The surface this binder covers on its target, an HTH arsR-type domain-containing protein, is made of the N-terminal helix, the loop and helix start just after it, and a few leucines at the C-terminus. It is largely hydrophobic, with lysines along one side and polar residues at one end. All structures and outcomes here are computed, and none has been checked by experiment.

Target sequence: MKVKQTAKIFKALSNENRLELFLQIAQAEQASFEEPTCDGCFVQHIAAKLNLGAPTISHHLKELVNAELIHTEKAGKNVVARVNRETLQLVIALLKL

Starting minibinder, 86 residues: NNPSKQQRIIILLIIAYLLQLILAIIAKKNGDKEAEEELEEIEEEQDQVVEEADEIDEETLIEKLEKIIKKYKEALKKAKEKLAKQ

In silico complex, binder last:
């Protein structure tokens, strides 16, 4: 059980573009704590920063959602991505080995 | 005191995914198609090991993960040697 959960998380992060996408989502969420709105959490803003096409971003978002590292929701034509904090607590626990 | 077998399995799995990431970065930067093919083969083997993890004993799982890590290290060594020749 723990092996498959660990594999799902770390496999999702073991791609350069997907790791960068995840980090940008986390960074954008962090910045929004200083401002009530989260314009930077819009996936389209992050995709533009990374110069990644829509099919590539869609694939990476799916992998991150399947690993429970993020969750997404629609906001009109935009998609908002946020880090799943429960999963982050699991990662922290795994790294305390 | 030795970590439990469960802890060792988790550590080996994390190391394997880290090596996978490093090899992928180097292979892409160098345009090294051979390294990319090797990476895909090791990734498939690693996925198989993860899929069977609940069905094999912990000692067998450790041995399989150590073999995966060795394959990544050998592929990484080859990729680095090609870079040094340029």
């Amino acid at each position: 059980m723990k092996v498959k959960q660990t594999a799902k998380i770390f496999k999702a992060l073991s791609n350069e573009n997907r790791l960068e996408l995840f980090l940008q989502i986390a960074q954008a969420e962090q910045a929004s704590f200083e401002e009530p709105t989260c314009d930077g959490c819009f996936v389209q803003h992050i995709a533009a920063k990374l110069n990644l096409g829509a099919p590539t971003i869609s694939h990476h978002l799916k992998e991150l959602v399947n690993a429970e590292l993020i969750h997404t929701e629609k906001a009109g034509k935009n998609v908002v991505a946020r880090v799943n904090r429960e999963t982050l607590q699991l990662v922290i626990a795994l790294l305390k080995l | 005191n030795n970590p439990s077998k469960q802890q060792r399995i988790i550590i080996l799995l994390i190391i394997a995914y880290l090596l996978q990431l490093i090899l992928a970065i180097i292979a892409k930067k160098n345009g090294d198609k051979e390294a990319e093919e090797e990476l895909e083969e090791i990734e498939e083997e690693q996925d198989q090991v993860v899929e069977e993890a609940d069905e094999i004993d912990e000692e067998t799982l450790i041995e399989k993960l150590e073999k995966i890590i060795k394959k990544y290290k050998e592929a990484l060594k080859k990729a680095k040697e090609k870079l040094a020749k340029q």

The binder's first helix lays Ile10, Ile11, Leu13, Ile14, Tyr17, Leu21 and Ile25 along this surface. Its second helix adds Val50 and Ala53, while its Asp47 and Asp54 form salt bridges with target Lys11 and Lys4, respectively. Each mutant is built on and compared with the best design so far, the incumbent.

The first mutant is S4E/I11R/N30A, all in the first helix. Binder Ile11 rests on target Leu97, while Ser4 and Asn30 make no lasting contact. Modeling suggests that the binder gains a great deal of affinity, and this becomes the incumbent. Arg11 only grazes Leu97, and the other new residues stay off the target. Binder Ile14 picks up target Leu94, and binder Val50 lets go of target Lys4. Better seating of Ile14 may help, but no single replacement can take the credit.

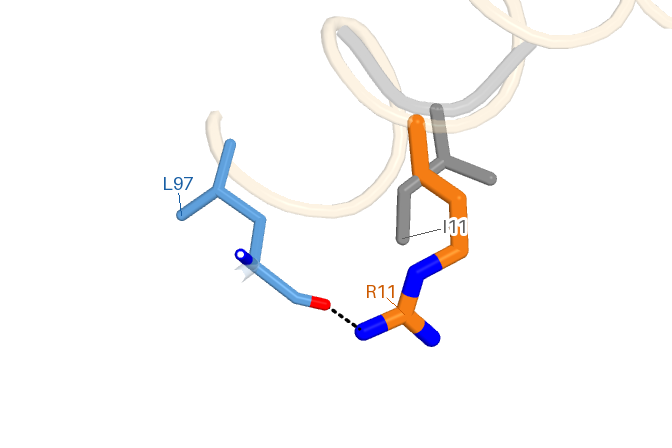
I11R beside target Leu97, with the old side chain gray, the new one orange and target residues blue. In every panel, a dashed line is a polar contact in that particular model; the text counts only contacts that most of the models share.

Next, I14Y changes the first-helix isoleucine lying against target Phe10 and Leu94. It is predicted to make a poorer binder, so Ile14 stays. The tyrosine keeps Phe10 but trades Leu94 for Leu95, and binder Ile10 and Leu13 both lose target Val3. The bulky ring probably shifts the way the helix sits.

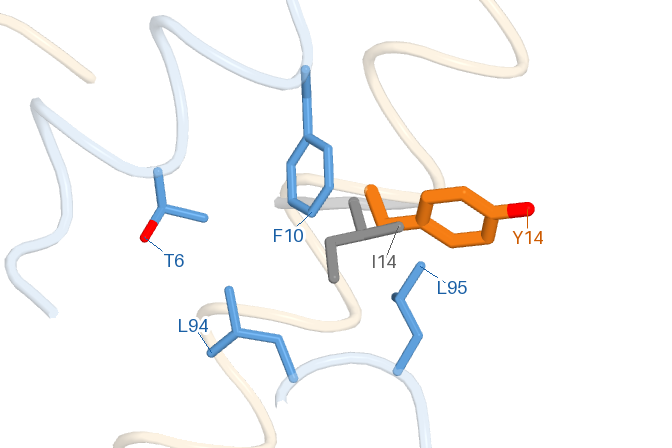
I14Y with target Thr6, Phe10, Leu94 and Leu95.

L21K, farther along that helix, replaces a leucine covering target Ser14, Asn15 and Glu16. The target is expected to be bound far worse than by the incumbent, and the mutant is dropped. No reliable bound arrangement emerges. Lysine might seem a natural partner for Glu16, but this polar patch may need leucine's compact, nonpolar cover more than a charge that is costly to bury.

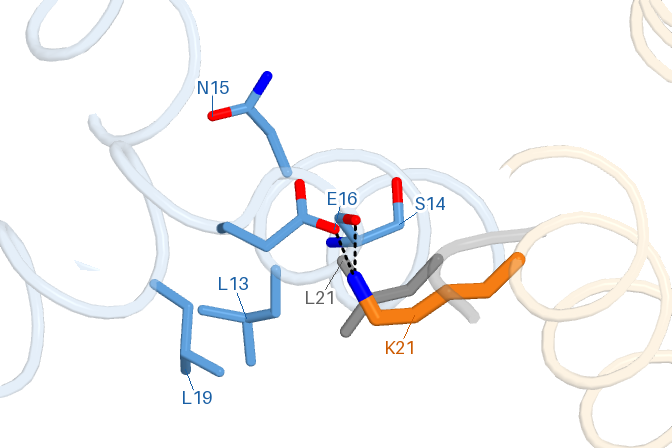
L21K with target Ser14, Asn15, Glu16 and their neighbors.

In I9S/R11T/I14V, the outgoing Ile9 and Arg11 brush target Val3 and Leu97, respectively, and Ile14 sits on target Phe10 and Leu94. Engagement likely fades sharply, so the incumbent stands. Ser9 and Thr11 make no stable contact, Val14 swaps Leu94 for Leu95, and binder Gln7 and Ile10 lose Leu97. Shrinking these side chains together plausibly loosens the hold on the target's C-terminus.

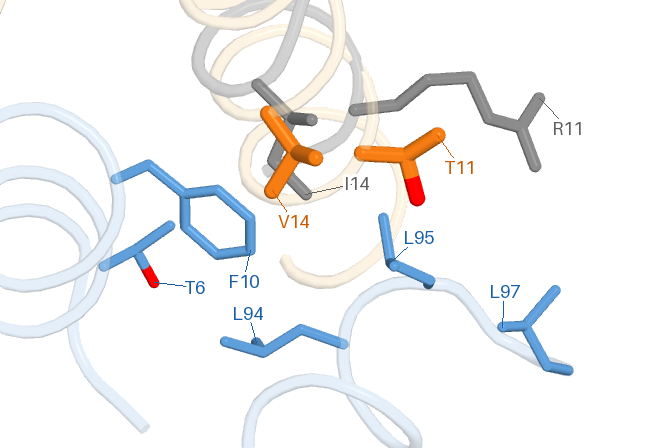
I14V and R11T with target Thr6, Phe10, Leu94, Leu95 and Leu97.

Y17F/I25K/E51Q involves both contacting helices. Binder Tyr17 spans target Ala7, Phe10, Lys11 and Ser14, binder Ile25 leans on target Glu16, and binder Glu51 has a backbone hydrogen bond with target Lys4. Modeling suggests a large loss of affinity, and none of these is kept. Phe17 preserves the tyrosine's contacts, including a backbone hydrogen bond with Ser14, Lys25 adds a salt bridge to Glu16, and Gln51 scarcely reaches Lys4. The weakened Lys4 contact or the missing hydroxyl could matter, but the contacts do not clearly explain so large a drop.

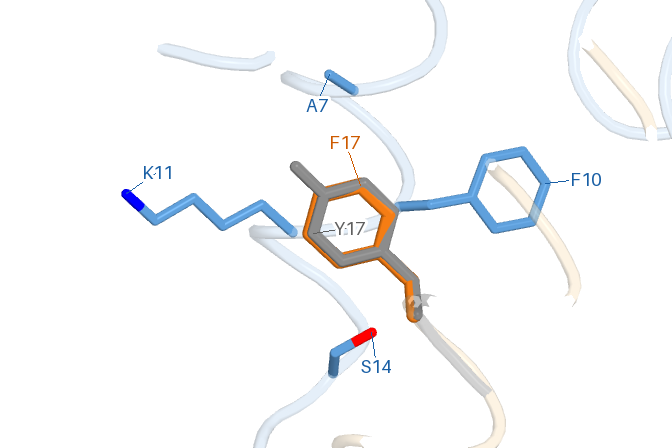
Y17F with target Ala7, Phe10, Lys11 and Ser14.

L21Y/E51Y puts tyrosines in place of the leucine over target Ser14 to Glu16 and the glutamate bonded to target Lys4. Against the incumbent, this is predicted to leave a much poorer binder, and it is set aside. The mutant cannot be placed on the target with confidence. A ring may be too large at position 21, though losing Glu51 could also be responsible.

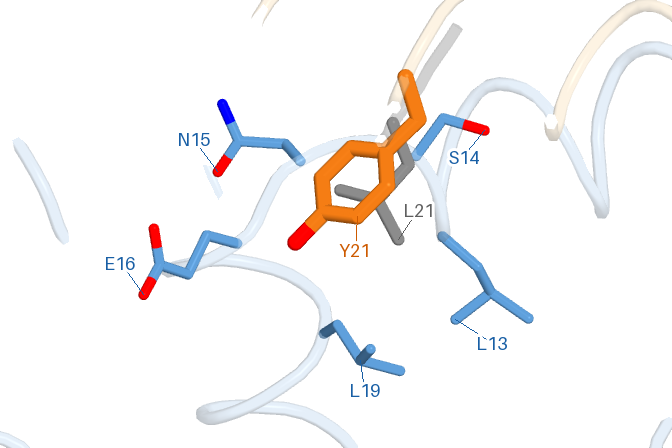
L21Y with target Leu13, Ser14, Asn15, Glu16 and Leu19.

R11W/Y17W/I25N alters the arginine skimming target Leu97, the tyrosine across the target's first helix and the isoleucine on target Glu16. The target is expected to be held far more weakly, so nothing carries forward. There is no trustworthy complex to inspect. Tryptophan may overfill the site at position 17, but the other replacements cannot be ruled out.

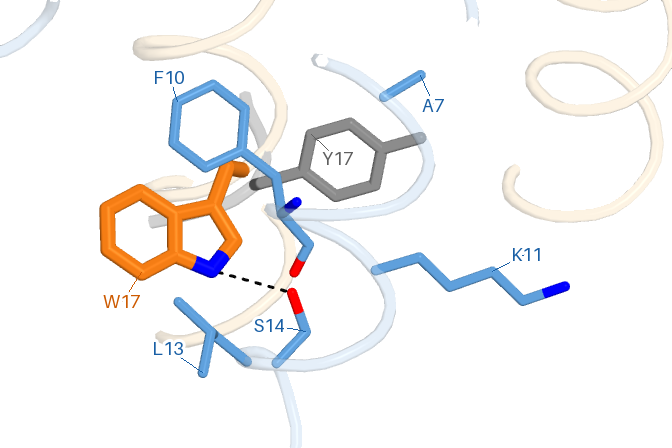
Y17W with target Ala7, Phe10, Lys11, Leu13 and Ser14.

Q7K/A53S changes a first-helix glutamine lying on target Leu97 and a second-helix alanine against target Val3. Engagement likely intensifies, and this mutant takes over as incumbent. Ser53 keeps Val3, and Lys7 only brushes Leu97. Elsewhere, binder Arg11, Ile14 and Val50 settle onto target Leu97, Leu95 and Lys4, respectively. The benefit seems to come from closer overall seating, which either replacement could cause.

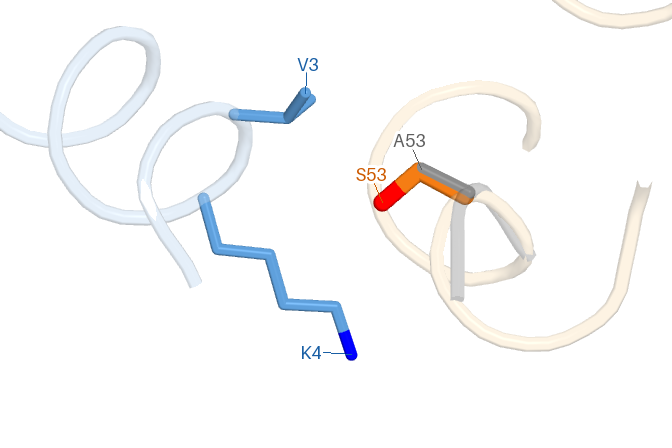
A53S with target Val3 and Lys4.

Q6M replaces a glutamine near the binder's N-terminus that hardly reaches target Val3. Modeling suggests a gain in affinity, and the replacement is carried forward. Met6 now packs against Val3, and binder Lys7 closes onto target Leu97. A flexible, nonpolar side chain is probably a better partner for valine's methyl groups than an amide is.

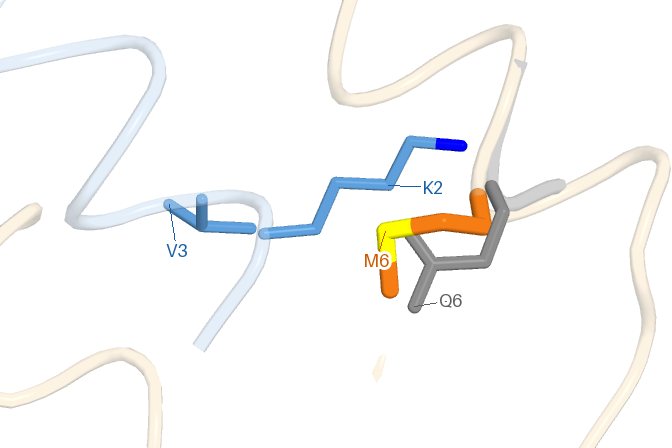
Q6M with target Lys2 and Val3.

R11Q exchanges the arginine now resting on target Leu97. Binding is predicted to be about unchanged, so Arg11 remains. Gln11 also lies against Leu97 and adds a hydrogen bond to its backbone. Such a bond may do little more than replace one to water.

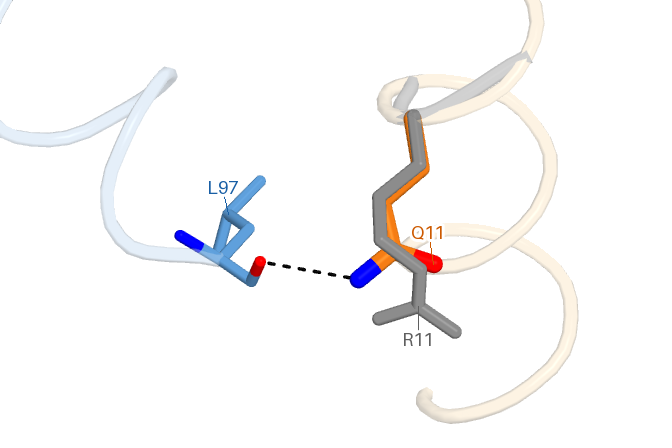
R11Q with target Leu97.

I14L substitutes an isomer for the isoleucine nestled among target Phe10, Leu94 and Leu95. The target is expected to be bound far worse, and the incumbent keeps Ile14. Leu14 holds only Phe10, and nearby binder Ile10 and Leu13 shuffle their contacts. A new salt bridge from binder Glu51 to target Lys4 evidently does not compensate. Since the volume is the same, isoleucine's branching near the backbone is probably what fits here.

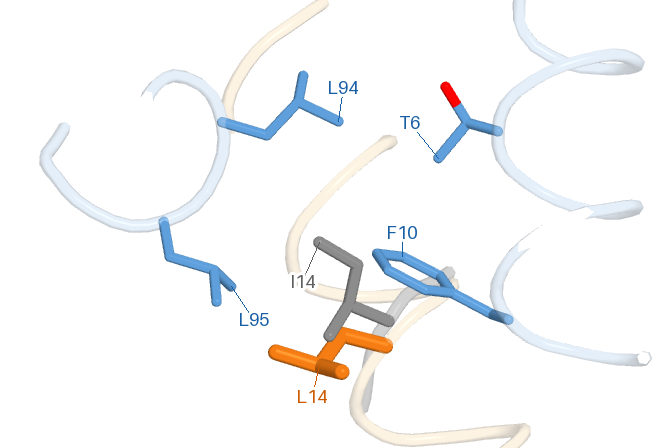
I14L with target Thr6, Phe10, Leu94 and Leu95.

P3E/E36L changes residues in the binder's first and second helices that have no persistent target contact. Engagement likely remains steady, and the incumbent is retained. Neither new side chain engages the target, which presumably explains the tie.

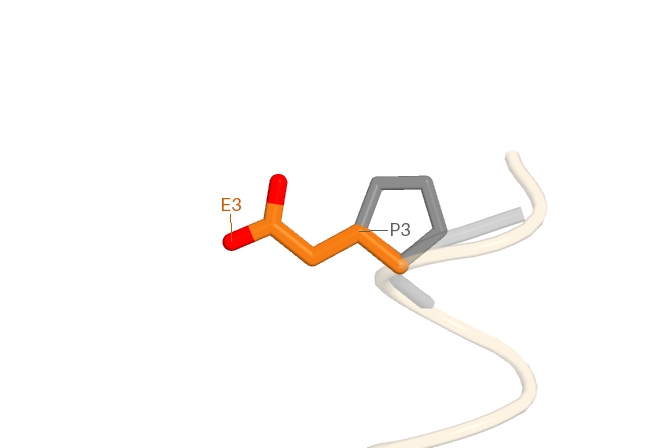
P3E, with no target residue near enough to draw.

K29R/E58K replaces a lysine late in the first helix and a glutamate in the third, neither in regular contact with the target. Modeling suggests that affinity stays about level, and the pair is not adopted. Arg29 reaches target Glu16 to form a salt bridge, while Lys58 stays clear.

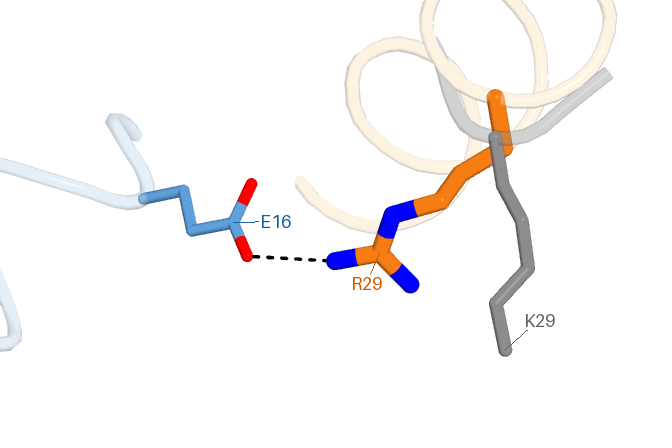
K29R with target Glu16.

I42L/Y72D alters second- and third-helix residues outside the interface. It is predicted to leave an essentially equivalent binder, so the incumbent continues. The new residues also stay off the target. Binder Ile14 gains target Thr6 and binder Tyr17 loses its hydrogen bond with target Ser14, shifts that may be minor or may cancel.

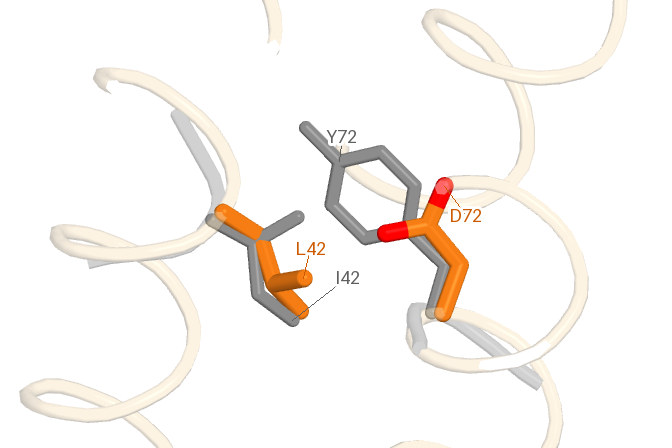
I42L and Y72D, with no target residue close enough to show.

K29R alone revisits the lysine that has no settled partner on the target. The target is expected to be bound about as well as by the incumbent, which keeps Lys29. The salt bridge to target Glu16 appears again, so E58K was probably not masking a benefit. An ion pair at the rim often earns little in competition with water.

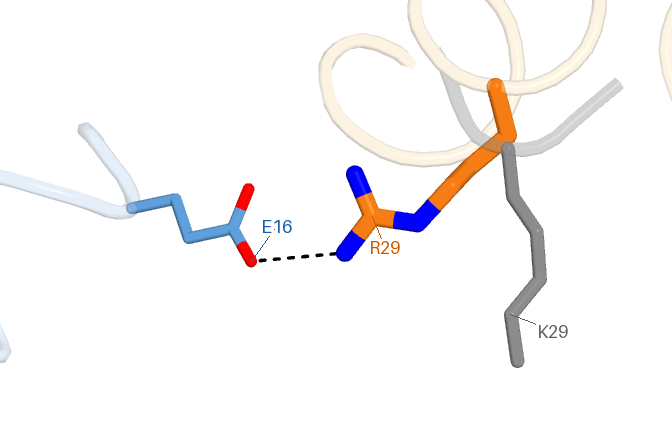
The K29R replacement beside target Glu16.

S53R replaces the second-helix serine tucked against target Val3. Engagement likely falls away steeply, and Ser53 stays. The modeling finds no dependable binding mode. Alanine and serine both fit here, so arginine is probably too large for the gap, and its charge is a poor match for valine.

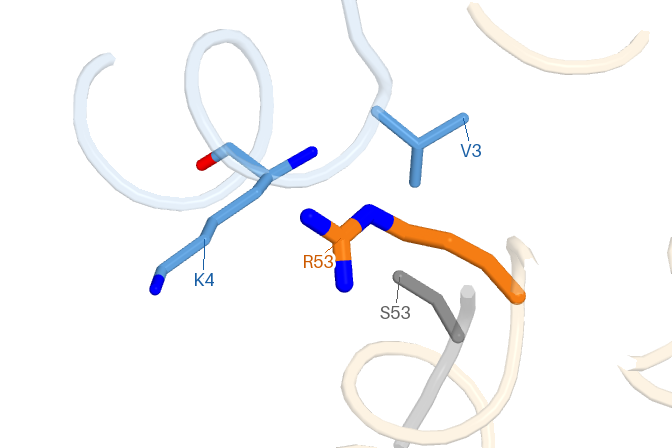
S53R with target Val3 and Lys4.

The best design overall is the incumbent established by Q6M. It carries S4E/Q6M/Q7K/I11R/N30A/A53S, has a confidently modeled interface and is predicted to bind far better than the start.

Final sequence: NNPEKMKRIIRLLIIAYLLQLILAIIAKKAGDKEAEEELEEIEEEQDQVVEESDEIDEETLIEKLEKIIKKYKEALKKAKEKLAKQ

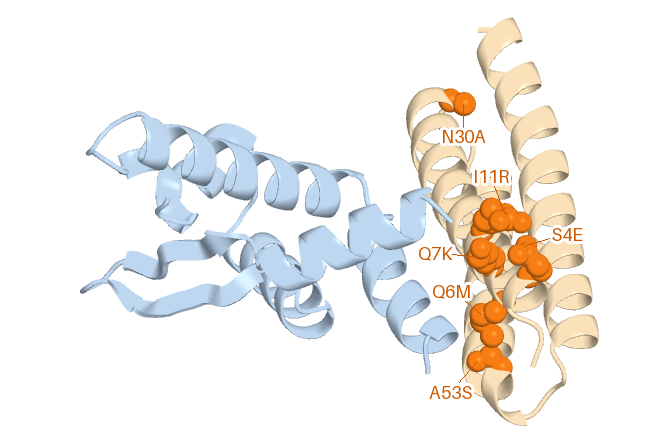
The final complex, with the target pale blue, the binder pale orange and side chains that differ from the start as orange spheres.

For this target, the predictions favor a closely fitted, mostly nonpolar helical face. The clearest preferences are binder Ile14 against target Phe10, Leu94 and Leu95, binder Leu21 over target Ser14 to Glu16, and binder Met6 on target Val3, with a small residue at binder position 53. Binder Tyr17, Ile25 and Glu51 are worth keeping, though they are only ever changed in combinations. Binder Ile10, Leu13 and Val50 supply further packing, and Asp47 and Asp54 pair with the target's lysines, but none of these is varied. Binder position 11 accepts arginine or glutamine beside target Leu97.

The predictions argue against reshaping the binder's side chain at 14, putting lysine or possibly a large ring at 21, and crowding 53. Extra polar bonds at the rim and changes away from the interface bring no evident predicted gain on their own.